The target was prefoldin subunit beta, part of a chaperone that holds unfolded proteins. Its binding site was an exposed β-strand with the adjoining loops and helices, and the starting binder was a 93-residue miniprotein.

Target sequence: MNTEQQIQTLMLQKQNVQMQLAEVENALNELKSTKDDVYEIVGTIMVKKSKDELMSKLKDKQEILNLRLSRIEKQLDKLNKELEK

Starting binder: SSKRQVEALLSAMSGNNEELKRELRELIRERRGRPVPRDEDVSIIVVIKPGLSEEEIEEIVLSLLIEAVRRGVLRNEEEIVEFAENALRVLRQ

All structures here were computed, and each verdict came from a predicted interface score rather than a measured affinity. Residues belong to the binder unless marked as the target's.

In the starting model, a binder strand paired with the target's strand, while the C-terminal helix lay across target Tyr39 and residues 44 to 46. Each mutant was built on, and compared with, the best sequence so far, called the working design.

The first mutant combined p.Ile48Pro and p.Asn86Asp, and was predicted to weaken binding greatly. No reliable complex emerged, so any explanation is an inference. Ile48, just past the strand, had formed a backbone hydrogen bond with target Asp37, and proline lacks the amide hydrogen used in such pairing. Asn86, in the C-terminal helix, had bonded to the backbone of target Met46, and aspartate cannot normally donate a side-chain hydrogen bond.

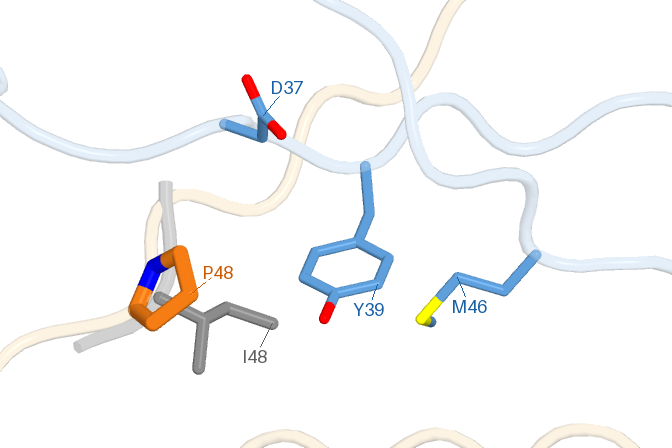
The p.Ile48Pro swap near target Asp37, Tyr39 and Met46, with the old side chain gray, the new one orange and target residues blue. Throughout, dashed lines are the polar contacts of just the one model drawn; a bond that most other predictions lack is treated as absent in the text.

With p.Ile44Phe, p.Val46Thr and p.Leu64Ile, predicted affinity fell. Both strand positions kept their backbone hydrogen bonds, and Phe44 still rested against target Ile41. However, Thr46 leaned on target Ile41 instead of Tyr39, and helical Ile64 no longer reached target Met46. A polar hydroxyl may have suited this greasy face poorly, although no swap was isolated.

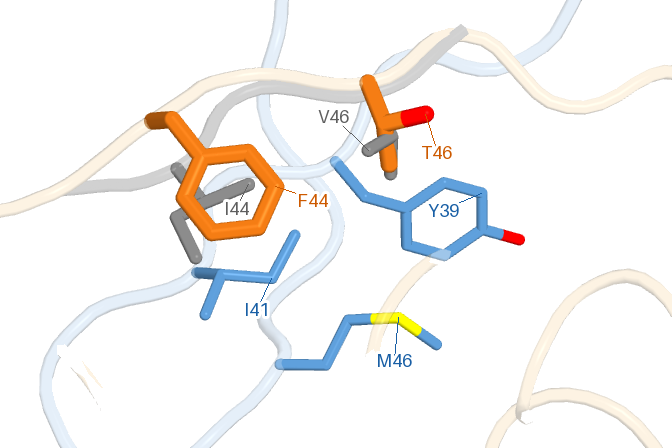
The p.Val46Thr and p.Ile44Phe swaps beside target Tyr39, Ile41 and Met46.

The pair p.Ile48Val and p.Lys49Pro was predicted to strengthen binding, and became the working design. Val48 preserved both the backbone bond to target Asp37 and the contact with target Tyr39, while Pro49, like the lysine, only grazed target Asp36. Phe83 gained target Met46, but Leu64 and Val73 lost packing. The contacts did not readily explain the gain; proline may have stiffened the loop leaving the strand.

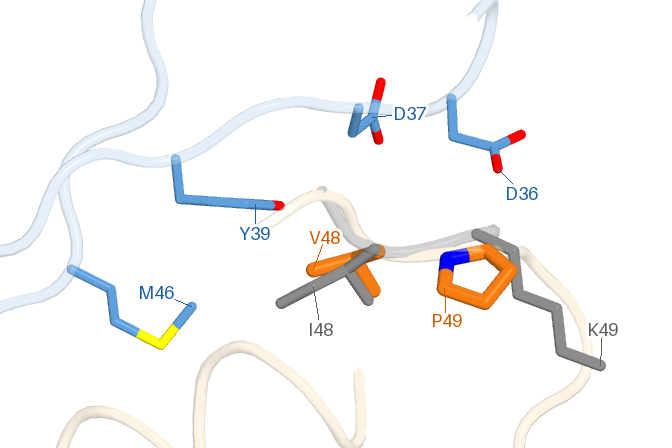
The p.Ile48Val and p.Lys49Pro swaps with target Asp36, Asp37, Tyr39 and Met46.

A mutant carrying p.Val42Ala, p.Ile44Val and p.Glu82Ala was inferior by the score. Loop position 42 had little contact either way. Val44 kept its backbone pairing but stopped packing against target Ile41, and Ala82, in the C-terminal helix, gave up the glutamate's hydrogen bond and packing with target Thr44. Asp41 also lost its backbone bond to target Lys61. Trimming these side chains probably removed useful contact.

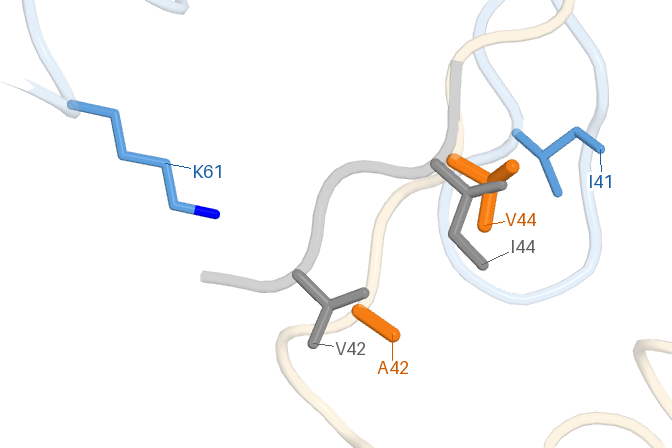
The p.Ile44Val and p.Val42Ala swaps near target Ile41 and Lys61.

Together, p.Val73Gln and p.Asn86Ile were expected to hurt badly. The model could not place this binder with confidence. Val73 had only brushed the target's Ile41 and Gly43, which made position 86 the likelier suspect: isoleucine offers nothing to replace the asparagine's hydrogen bond to the backbone of target Met46.

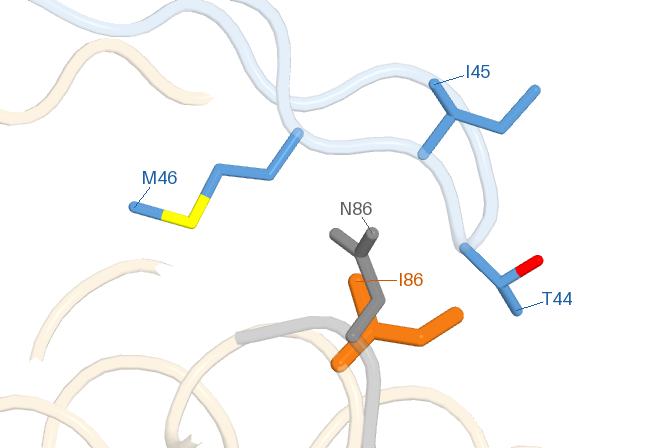
The p.Asn86Ile swap beside target Thr44, Ile45 and Met46.

Predicted affinity dropped sharply with p.Ile45Leu, p.Val46Leu and p.Pro50Ala, and the binding mode was uncertain. Ile45 had rested on target Leu54 and Leu58, Val46 had paired with target Tyr39, and Pro50 had been peripheral. Isoleucine and valine branch at the β-carbon, which favors strand geometry, so adjacent leucines may have undermined the strand despite being similarly hydrophobic.

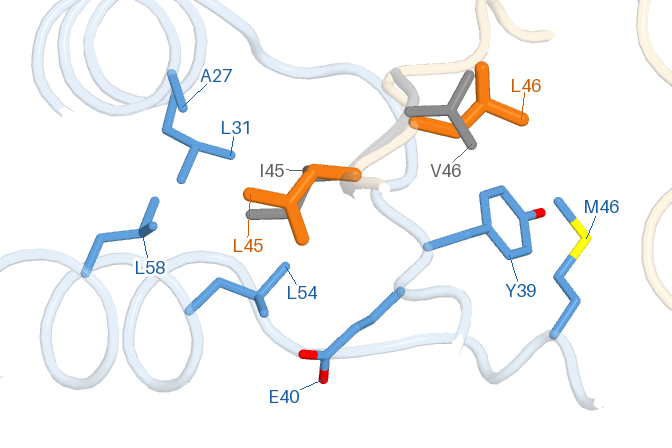
The p.Ile45Leu and p.Val46Leu swaps among target Ala27, Leu31, Tyr39, Glu40, Met46, Leu54 and Leu58.

The combination of p.Val42Ile and p.Val46Asn was predicted to be severely damaging. It too gave no trustworthy arrangement. Val42 had made no lasting target contact, whereas Val46 sat in the middle of the paired strand. Asparagine is polar and a poor strand former, either of which could have mattered beside target Tyr39.

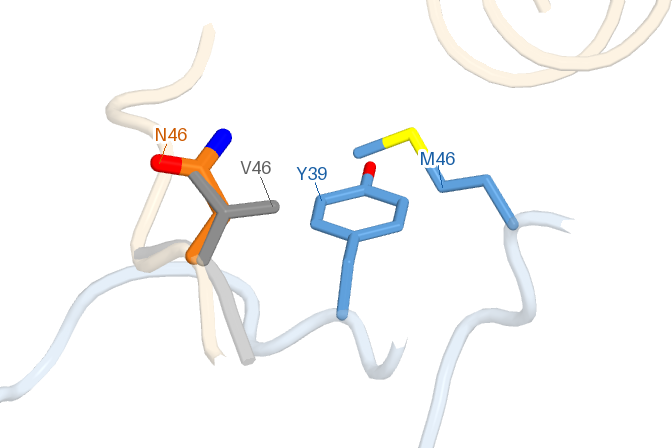
The p.Val46Asn swap near target Tyr39 and Met46.

Pairing p.Ile45Leu with p.Pro49Ser was predicted to weaken binding substantially. Leu45 still touched target Leu54 and Leu58 and added target Glu40, and Ser49 gained a hydrogen bond to target Asp36, although Val46 slipped off target Tyr39. The contacts alone hardly explained so large a loss. Leucine's weaker strand preference, or a floppier loop without proline, may have been responsible.

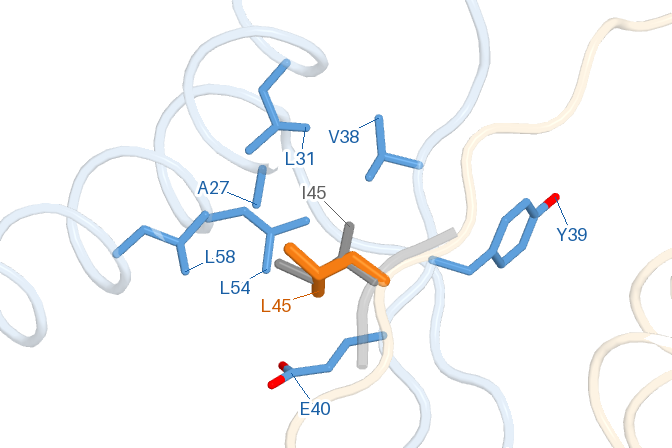
The p.Ile45Leu swap among target Ala27, Leu31, Val38, Tyr39, Glu40, Leu54 and Leu58.

The mutant with p.Ser43Ile and p.Glu79Asp was superior by the score, and both swaps were carried forward. Ser43, just before the strand, had hydrogen-bonded to target Glu40. Ile43 instead nestled against Lys57, Leu58 and Lys61 on a target helix, while Ile45 shifted from target Leu58 to Leu31. Asp79 touched target Thr44 as the glutamate had. Covering the leucine and the hydrocarbon stems of the lysines plausibly outweighed the lost bond, though p.Ser43Ile was never tested alone.

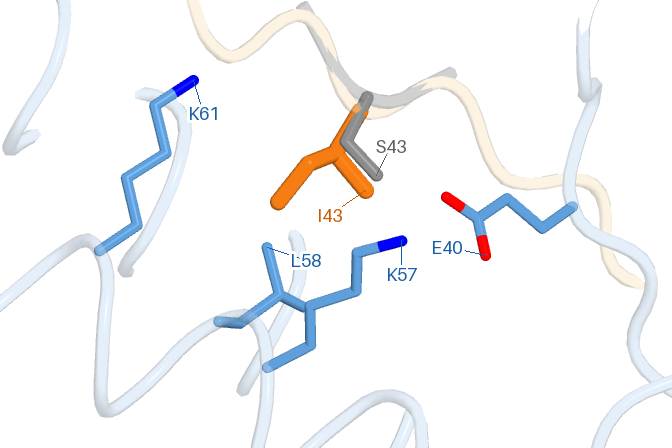
The p.Ser43Ile swap with target Glu40, Lys57, Leu58 and Lys61.

Introducing p.Ile44Val and p.Val47Pro sent predicted affinity far down. This time Val44 kept both its pairing and its packing with target Ile41. Pro47 retained target Glu30 and Thr34 but lost target Asp36, and Leu91 left target Met46. Proline's ring restricts the backbone and may have distorted the strand, a cost that a new salt bridge between Asp39 and target Lys61 apparently did not offset.

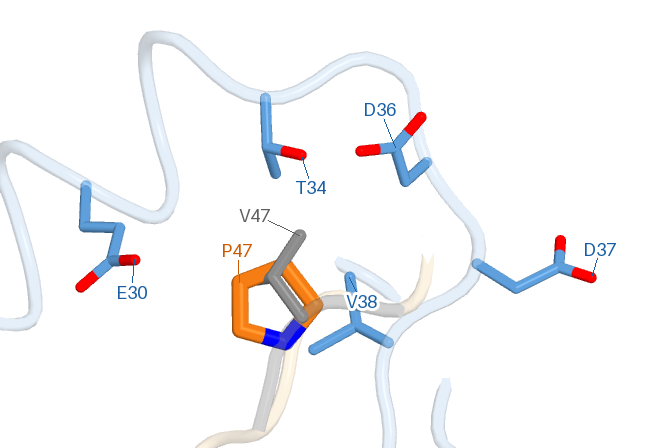
The p.Val47Pro swap near target Glu30, Thr34, Asp36, Asp37 and Val38.

The swaps p.Glu18Asp, p.Pro50Lys and p.Arg71Lys were predicted to be advantageous, and all entered the working design. Position 18 made no steady target contact, and position 50 still only skimmed target Asp36. The visible change was at helical position 71: arginine had sat near the like-charged target Lys61, whereas lysine formed a salt bridge with target Glu23. Both side chains are positive, so any benefit there probably came from where the charge was placed.

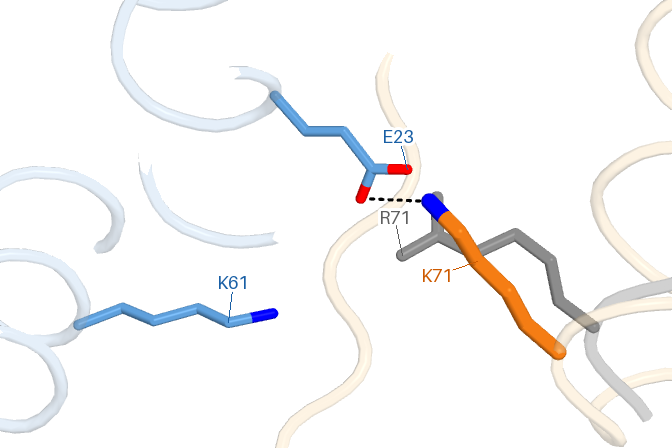
The p.Arg71Lys swap with target Glu23 and Lys61.

Adding p.Asp41Tyr and p.Ala87Phe was expected to hurt. Tyr41 kept the loop's backbone bond to target Lys61 and packed against target Lys61 and Ile64. In the C-terminal helix, Ala87 had touched target Met46, and Phe87 also reached target Ile41 and Ile45. Yet Leu74, Phe83 and Asn86 lost packing against target Thr44, Met46 and Ile45, respectively. The bulky ring may have crowded out neighbors that already fitted well.

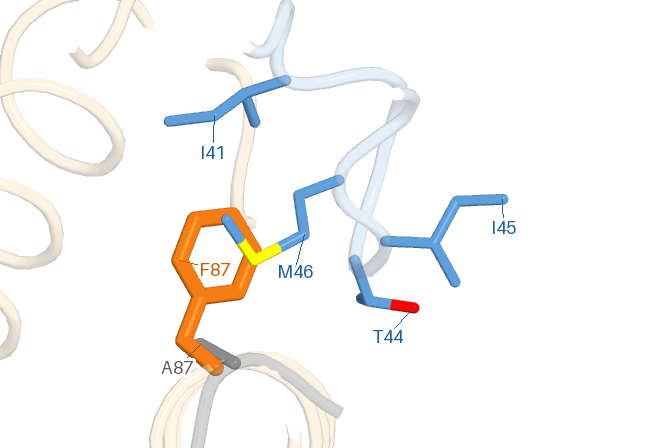
The p.Ala87Phe swap among target Ile41, Thr44, Ile45 and Met46.

A mutant bearing p.Lys50Met, p.Val73Ser and p.Glu82Gln was markedly inferior by the score. Loop positions 50 and 73 remained at the fringe. Gln82 still lay against target Thr44 but no longer hydrogen-bonded to it, and Leu74 and Phe83 lost packing on target Thr44 and Met46, respectively. The alanine mutant had lost the same bond, suggesting that a carboxylate was the better partner for this threonine's hydroxyl.

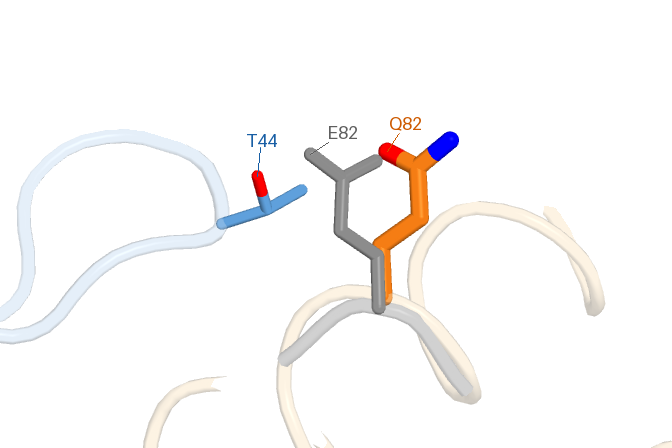
The p.Glu82Gln swap beside target Thr44.

The trio p.Ile45Val, p.Lys50Arg and p.Gln93Arg was predicted to be tolerated, with essentially no change, so the working design stayed as it was. Val45 kept target Leu54 but no longer reached target Ala27 or Leu31. Arg50 remained marginal, while the terminal Arg93 gained a salt bridge to target Asp37. Gains and losses may have cancelled. Unlike leucine, valine also preserved β-branching at position 45.

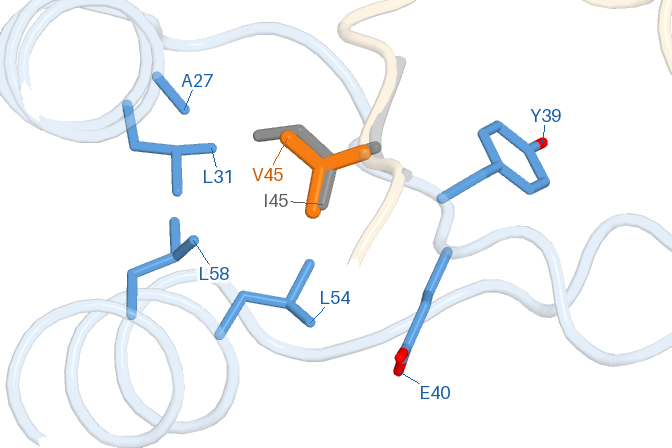
The p.Ile45Val swap among target Ala27, Leu31, Tyr39, Glu40, Leu54 and Leu58.

With p.Val47Lys, p.Asn86Met and p.Val90Gln, the prediction was for much weaker binding. Lys47 formed a salt bridge with target Glu30 but lost target Asp36. Met86 packed against target Ile45 and Met46 without the asparagine's hydrogen bond, and Gln90 scarcely reached target Tyr39 and Met46, which valine had covered. Ala87 and Leu91 also left target Met46. The helix seemed to have loosened its hold on this hydrophobic patch.

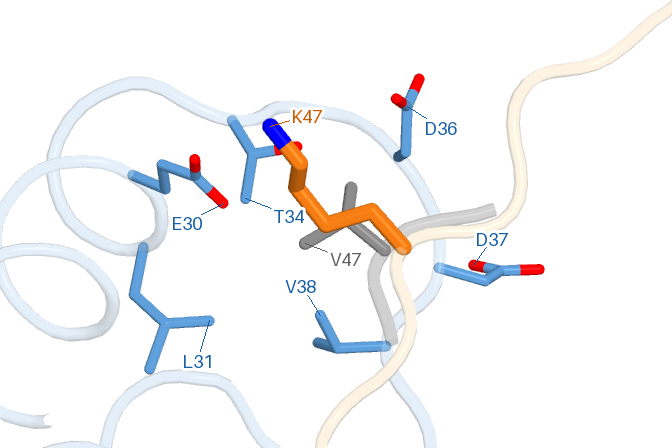
The p.Val47Lys swap near target Glu30, Leu31, Thr34, Asp36, Asp37 and Val38.

Combining p.Val46Glu, p.Val48Ile and p.Leu74Lys was predicted to be highly damaging. Glu46 and Ile48 kept their backbone bonds, and Lys74, still against target Thr44, added a hydrogen bond to the backbone of target Gly43. Further away, Asp41 lost its bond to target Lys61 and Ile43 left target Leu58. A charge on the strand's hydrophobic face was a plausible culprit, since intact backbone pairing would not pay for partly burying a carboxylate.

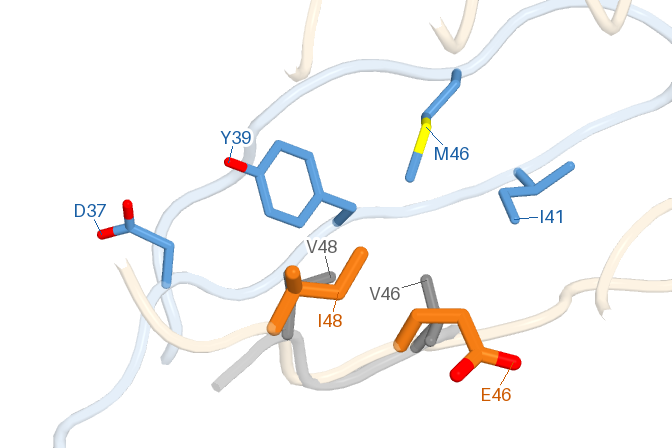
The p.Val48Ile and p.Val46Glu swaps with target Asp37, Tyr39, Ile41 and Met46.

The best design overall carried p.Glu18Asp, p.Ser43Ile, p.Ile48Val, p.Lys49Pro, p.Pro50Lys, p.Arg71Lys and p.Glu79Asp. It was predicted to bind far better than the starting binder, with a confidently modelled interface.

Final binder: SSKRQVEALLSAMSGNNDELKRELRELIRERRGRPVPRDEDVIIIVVVPKGLSEEEIEEIVLSLLIEAVRKGVLRNEEDIVEFAENALRVLRQ

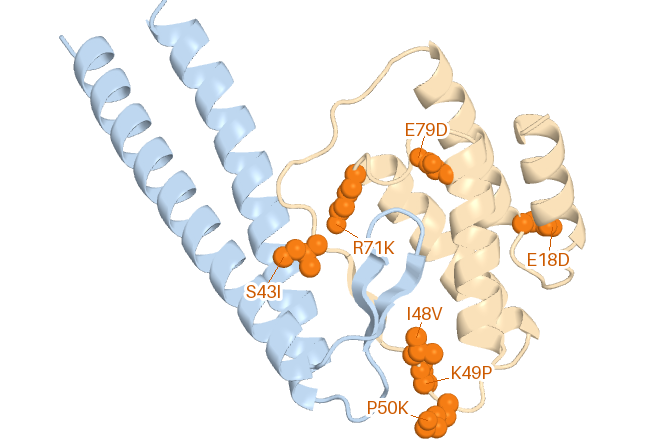
The whole final complex, with the target pale blue, the binder pale orange and side chains that differ from the start as orange spheres.

Because swaps always came in groups, the lessons for single positions remained inferences. The predictions favored a β-branched, hydrophobic stretch from Ile43 to Val48, with Ile44, Val46 and Val48 pairing through their backbones with target Ile41, Tyr39 and Asp37. Ile43 and Ile45 covered the target's helices, and valine at 45 appeared acceptable. The C-terminal helix did best with Glu82 bonding to target Thr44, Asn86 bonding to the backbone of target Met46, a small Ala87, and hydrophobic Phe83, Val90 and Leu91 around that methionine. At the rim, the predictions favored Pro49 and a lysine at 71 facing target Glu23.

The choices to avoid, by these predictions, were proline at 47 or 48, leucine at 45 or 46, polar or charged residues at 46 and 90, extra bulk at 87, and loss of the hydrogen-bonding side chains at 82 and 86.